# Designing a minibinder against a TetR family transcriptional regulator

The target was a TetR family transcriptional regulator from Spongiibacteraceae.

Target sequence: MELSAVLDNSDLQEKSDGKPRAKRMSAEARHHQILMCAIDVFADTGLINAKHTDVATRAKVSIPTVFHYFPTLEELQAAVLQEIHHHFMESLIGKVLYQNLPAYEKIERLLVSFGEAMEGRDKAYVTVWLEWSGFTRGFTWELYQNFYRDATSAIRKMLLQGRKDDSISSTINAVDASRVIMGMAHTIAHMRYSGSSQKVIQKTVHSLVLSYIAPNR

Starting binder sequence: MRRVLRLLERLIRRYPNSRFYWNLRFFYFFFRIFSDISLDEMRAVIRRYAGDREFADALFREVERALR

Predicted starting complex, target first:
Amino acid sequence: MELSAVLDNSDLQEKSDGKPRAKRMSAEARHHQILMCAIDVFADTGLINAKHTDVATRAKVSIPTVFHYFPTLEELQAAVLQEIHHHFMESLIGKVLYQNLPAYEKIERLLVSFGEAMEGRDKAYVTVWLEWSGFTRGFTWELYQNFYRDATSAIRKMLLQGRKDDSISSTINAVDASRVIMGMAHTIAHMRYSGSSQKVIQKTVHSLVLSYIAPNR
Amino acid sequence: MRRVLRLLERLIRRYPNSRFYWNLRFFYFFFRIFSDISLDEMRAVIRRYAGDREFADALFREVERALR
Repeated sequence: MELSAVLDNSDLQEKSDGKPRAKRMSAEARHHQILMCAIDVFADTGLINAKHTDVATRAKVSIPTVFHYFPTLEELQAAVLQEIHHHFMESLIGKVLYQNLPAYEKIERLLVSFGEAMEGRDKAYVTVWLEWSGFTRGFTWELYQNFYRDATSAIRKMLLQGRKDDSISSTINAVDASRVIMGMAHTIAHMRYSGSSQKVIQKTVHSLVLSYIAPNR
Repeated sequence: MRRVLRLLERLIRRYPNSRFYWNLRFFYFFFRIFSDISLDEMRAVIRRYAGDREFADALFREVERALR
């Protein structure tokens, strides 16, 4: 089937209810709003416990409206997790990957930015991610492995750049280091939930980057 | 990869109400981040993340066409 036909047949927009159009959200804006509410619900009630009814209540829409956008529980879960995946790749990785910076500084900024995310709107994203990363079976685990692969691949790309321009330690194994850096994100999340300030996190990240990533000189 | 990114931008603008809208946005940012991957790798990424076989196959055909 042609892509245009596939995309036309997938239209989510509901028919107008006859109201004068003063301010009506586009379908993508409504879908996104409901998705943001779903992320908050997942953060509050847990990855396994979150349901369409909870999302409908949070978003102040009918239960059938939520099922219209996310027909099954698995589709709701996948949409939430894929949005977290997209958001972290775009807002954390994407901000540093192609900057003209030493690789050790890219890694430091990435980890510091992850800690900063927990102070604001992105706290729900980190809360869901932390649970997601520990739920090691079923289809949500398969989705996490995809995220982990993409995140570690992006980090390895930074490390390989650093090997070429001498902005990382010559003893670094890029595969191993990318895994360790993902582990540092877990440490940061736990420090934050245990009450550590962002200033403490910045200091800890700086120390780790200097000792492990930065060139020895 | 510029042509693939332009295709995805056009689709995102043209189909804002598609259930696949967020998948198209995902692929746009993915290929910006991993801009040096091969056509075969693009196919694998599309199949992995599309969530629908018919959409994946149709999208990949357009990606292929854009690169010819």

Every structure and every effect on binding described here came from computation, not from experiment.

## 1. F20D

The substitution F20D gave a predicted loss. In a binder loop, Phe20 had rested against the target's Val6, Leu7 and Ser10. With aspartate there, the binder could not be placed reliably. A small, charged side chain probably suited this largely nonpolar patch poorly.

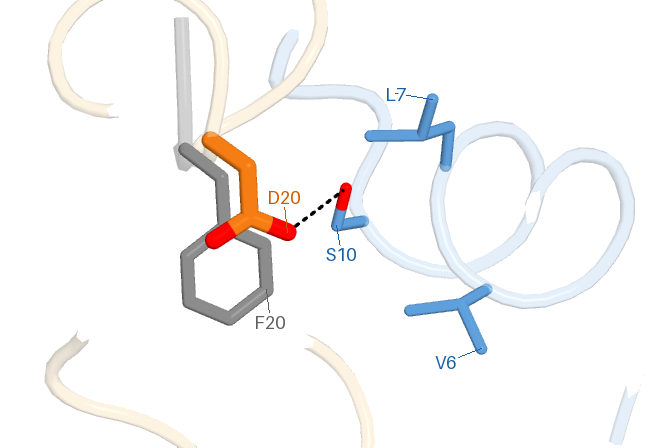
F20D beside target Val6, Leu7 and Ser10, with the old side chain in gray, the new one in orange and target residues in blue. These views use one predicted model apiece and draw its polar contacts as dashes; the text counts only contacts that most of the models share.

## 2. I33Y

With I33Y, the modelled interaction got weaker. Ile33, in the binder's second helix, had touched target Met89 and made a backbone hydrogen bond to target Tyr98. The variant had no dependable bound structure, but the longer, rigid tyrosine may have been hard to accommodate.

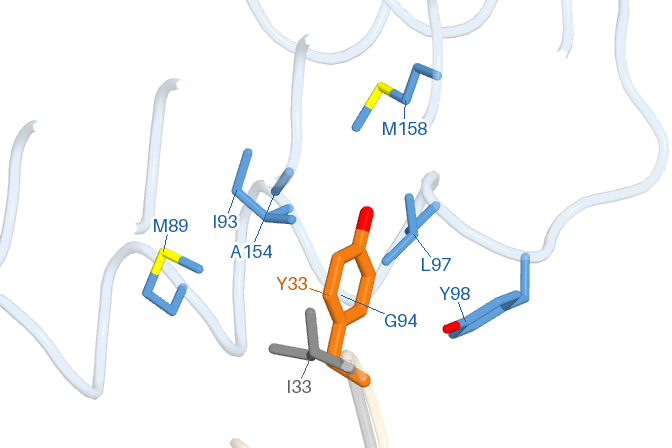
I33Y laid onto the earlier design's pose, near target Met89, Ile93, Leu97 and Tyr98.

## 3. F34Y and R48S

The predicted effect of pairing F34Y with R48S was negative. The binder's loop residue Phe34 had lain against target Met89, Asp150 and Ala154. Its Arg48, in the third helix, had contacted target Asn146, close to the similarly charged Arg149. Serine should have relieved that repulsion, yet no convincing complex emerged. Either substitution, or both, could have been responsible.

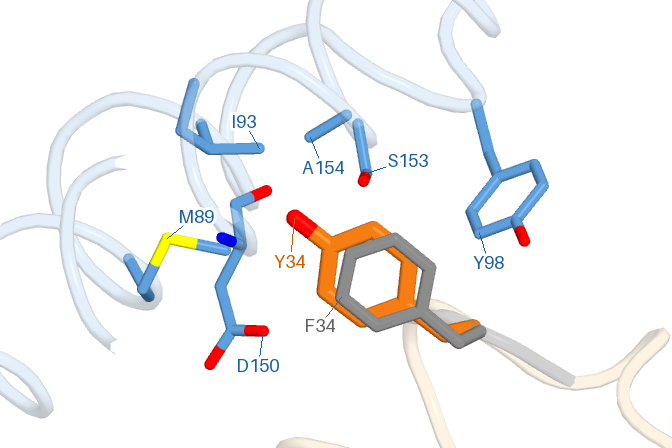
F34Y laid onto the earlier design's pose, near target Met89, Asp150, Ser153 and Ala154.

## 4. Y49H

Y49H weakened the modelled interaction. From the binder's third helix, Tyr49 had leaned on target His85 and Asn146 while hydrogen bonding to Asp150 and the Asn146 backbone. The variant's placement was uncertain. Histidine is also aromatic and polar, but may have been too short to do the same work.

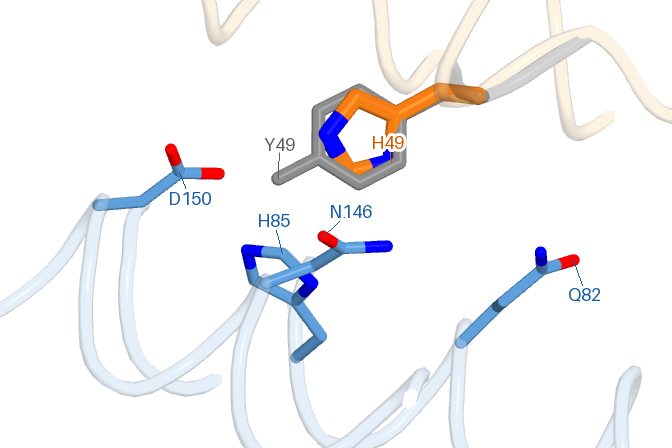
Y49H with target Gln82, His85, Asn146 and Asp150.

## 5. Y15L and S35L

Together, Y15L and S35L produced a large predicted loss. Both lay in binder loops, where Tyr15 had covered target Leu7 and Ser35 had only grazed target Tyr98. Losing the ring or adding bulk at position 35 might have hurt, but the changes were not separated, and no trustworthy pose showed what happened.

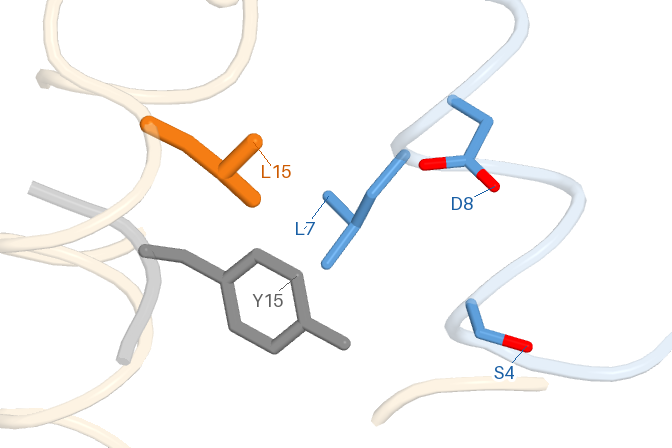
Y15L with target Ser4, Leu7 and Asp8.

## 6. Y49T

A predicted loss followed Y49T, and the binding arrangement was left unresolved. Threonine kept a hydroxyl group, but held it near the backbone. It probably could not reach target Asp150 or cover His85 as the binder's tyrosine had.

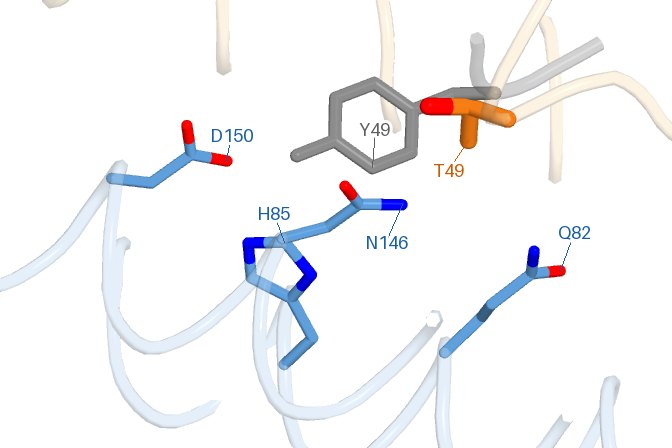
Y49T beside target Gln82, His85, Asn146 and Asp150.

## 7. Y49R

For Y49R, the predicted effect was negative. Arginine had the length and charge to pair with target Asp150 in principle, but no reliable complex was obtained. Loss of the binder's aromatic ring, perhaps compounded by repulsion from target Arg149, was a plausible cause. The starting sequence remained the best design so far.

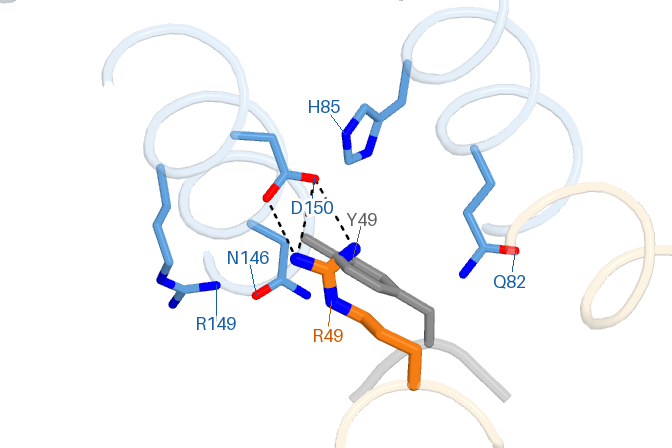
Y49R among target Gln82, His85, Asn146, Arg149 and Asp150.

## 8. F30Y and S35P

Combining F30Y and S35P brought a predicted gain. In the binder's second helix, Tyr30 kept phenylalanine's contact with target Asp150 and added a hydrogen bond to it. Binder Pro35, like the serine before it, only brushed target Tyr98. Nearby, target Met89 gained contact with binder Phe29 and lost it with Ile33.

A hydroxyl donating to a carboxylate offered the simplest explanation, although proline might also have helped by stiffening the loop. Neither was tested alone, and both were carried forward.

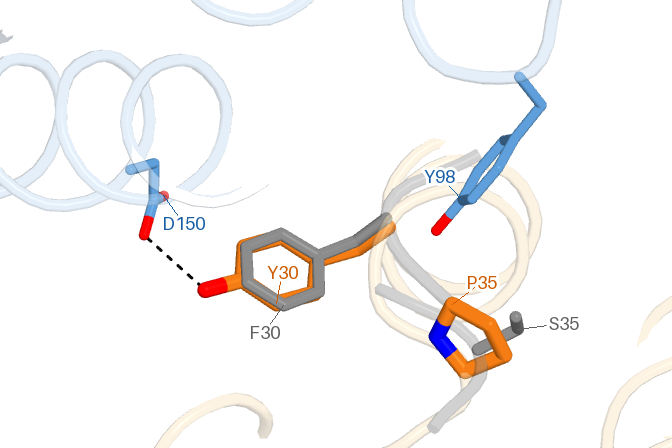
F30Y and S35P with target Tyr98 and Asp150.

## 9. F26A

F26A made the modelled interaction much weaker than in the best design so far. Phe26, on the binder's second helix, had spread across target Gln82, His85 and His86. A methyl group presumably left that surface uncovered, and the variant found no well-defined position on the target.

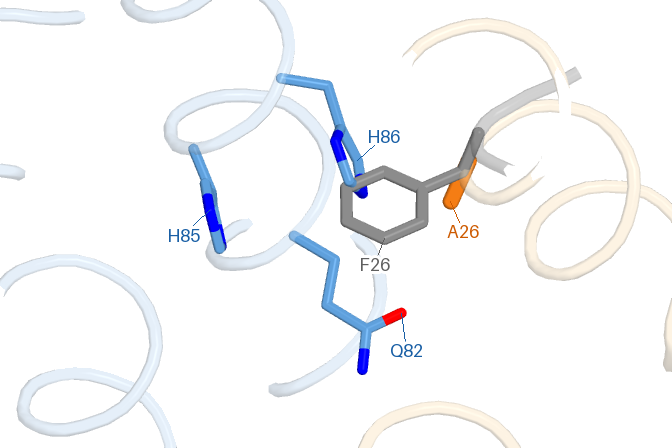
F26A facing target Gln82, His85 and His86.

## 10. F29M

F29M yielded a large predicted gain. In the binder's second helix, Met29 met the same target residues as phenylalanine had: His86, Met89 and Glu90. Elsewhere, binder Tyr15, Ile33 and Phe34 gained contacts with target Ser4, Met89 and Lys157, respectively, while binder Leu24 lost touch with target Leu7.

The flexible methionine may have let the helix settle more closely than a rigid ring allowed. This variant became the best design so far.

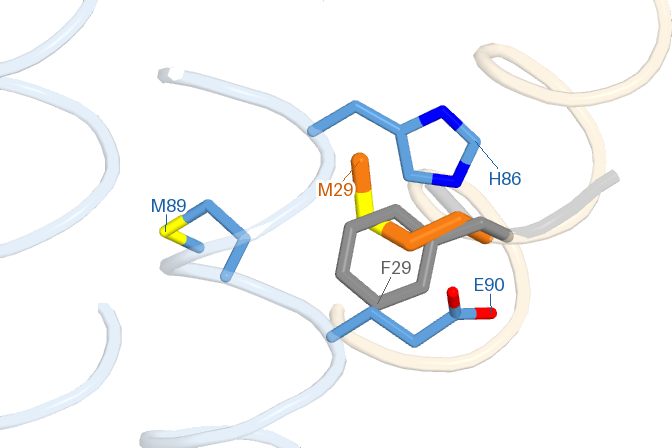
F29M against target His86, Met89 and Glu90.

## 11. Y49L

The predicted effect of Y49L was strongly negative. Binder Leu49 kept a backbone hydrogen bond to target Gln82 and contact with Asn146, but lost the packing against Gln82 and His85 and the hydrogen bond to Asp150. The recently gained contacts with target Ser4 and Lys157 also disappeared.

Binder Arg48 now touched target Arg149 and formed a salt bridge with Asp150, without making up the difference. Taken with histidine, threonine and arginine, leucine suggested that this site favored tyrosine's combination of a ring and a far-reaching hydroxyl.

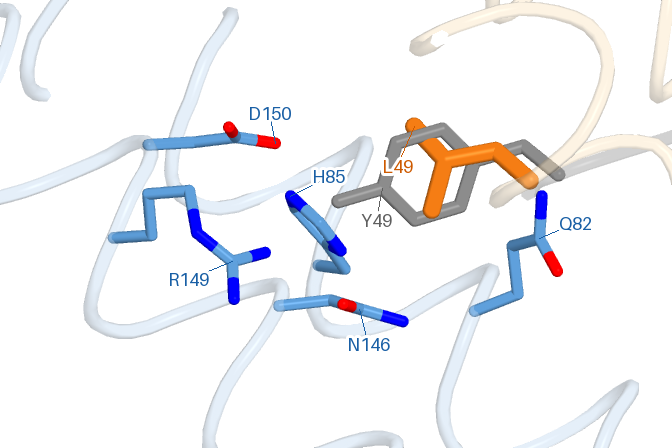
Y49L with target Gln82, His85, Asn146, Arg149 and Asp150.

## 12. N17G

N17G left the modelled interaction essentially unchanged. The binder's loop residue Asn17 had touched target Ala27, whereas glycine made a hydrogen bond between its own backbone and that of target Leu12. Binder Ile33 and Phe34 lost their respective contacts with target Leu97 and Lys157. The asparagine side chain seemed dispensable, but glycine offered no advantage and was not kept.

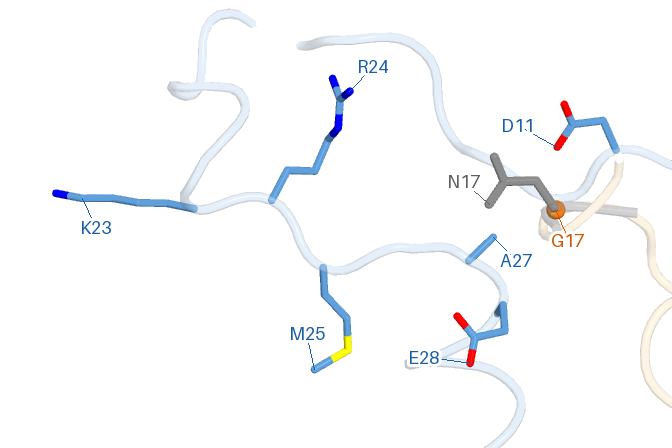
N17G near target Asp11, Met25, Ala27 and Glu28.

## 13. D36Y

D36Y had a neutral predicted effect. In a binder loop, Asp36 had formed a salt bridge with target Lys157, while tyrosine merely skimmed target Tyr98 and Lys157. Binder Ile33 and Phe34 lost the same contacts as in the previous variant. The salt bridge apparently contributed little, as often happens where water competes for the charges. Asp36 stayed.

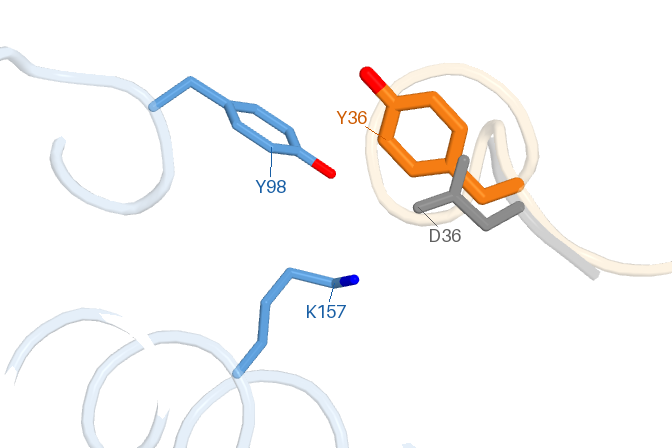
D36Y beside target Tyr98 and Lys157.

## 14. R61Y

With R61Y, there was no clear predicted gain or loss. Arg61, in the binder's fourth helix, had hydrogen bonded to the backbone of target Met1, and tyrosine made no lasting contact. A bond to a potentially mobile chain end may have been worth little. The substitution was not adopted.

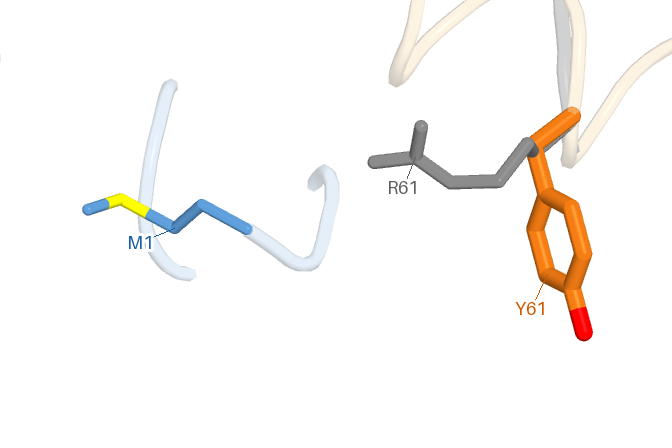
R61Y near target Met1.

## 15. Y30D

The modelled interaction became much weaker with Y30D. Binder Tyr30 had offered target Asp150 a ring to lie against and a hydrogen bond. Aspartate removed both and put a negative charge nearby, probably adding repulsion. Binder Tyr49 also lost its backbone hydrogen bond to target Gln82. The packing against target Leu97 and Lys157 vanished too, although neutral variants had tolerated that.

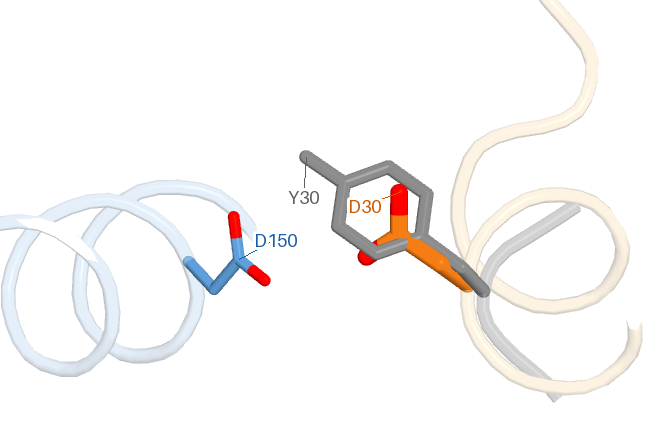
Y30D next to target Asp150.

## 16. W22L

The predicted effect of W22L was positive. In the binder's second helix, Trp22 had contacted target Glu28, His31 and His32, while leucine touched only His31. Binder Asn17 gained a hydrogen bond to the backbone of target Glu28, and binder Tyr15 lost contact with target Ser4. The smaller side chain may have let the neighboring loop approach, though the contacts did not fully explain the result. Leu22 was kept.

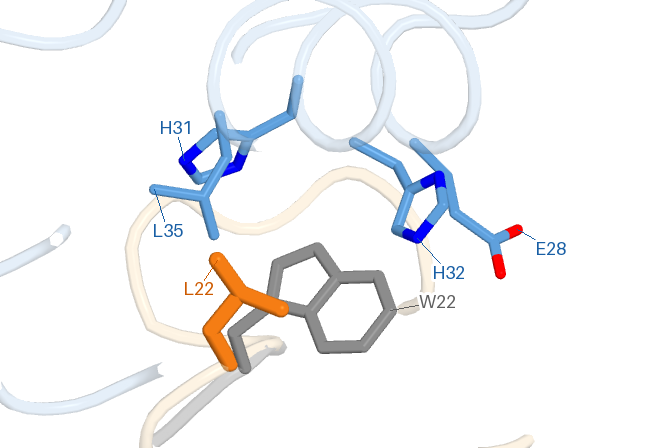
W22L with target Glu28, His31, His32 and Leu35.

## The final design

The best design overall carried W22L, F29M, F30Y and S35P. It showed a large predicted gain over the start, with a confidently modelled interface.

Final binder sequence: MRRVLRLLERLIRRYPNSRFYLNLRFFYMYFRIFPDISLDEMRAVIRRYAGDREFADALFREVERALR

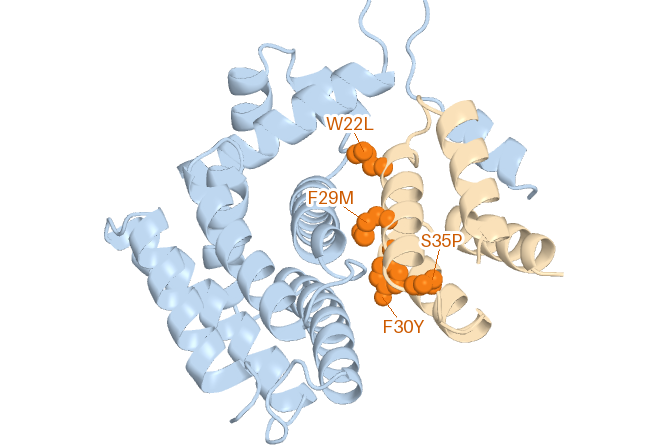
The final complex, with the target in pale blue, the binder in pale orange and the side chains that differ from the start as orange spheres.

## What this target wants from a binder

The predictions favored aromatic binder residues at the main contacts: Phe26 across target Gln82, His85 and His86, and Tyr30 and Tyr49 hydrogen bonding to target Asp150. They also favored nonpolar Phe20 beside target Leu7, flexible Met29 and compact Ile33 against target Met89, and leucine over tryptophan at binder position 22. Binder positions 17, 36 and 61 each tolerated the replacement tried, while 15, 34, 35 and 48 were changed only in pairs, leaving their individual roles open.

The changes to avoid in the binder, according to the predictions, were aspartate at 20 or 30, trimming 26 to alanine, enlarging 33 to tyrosine, and every tested replacement of Tyr49.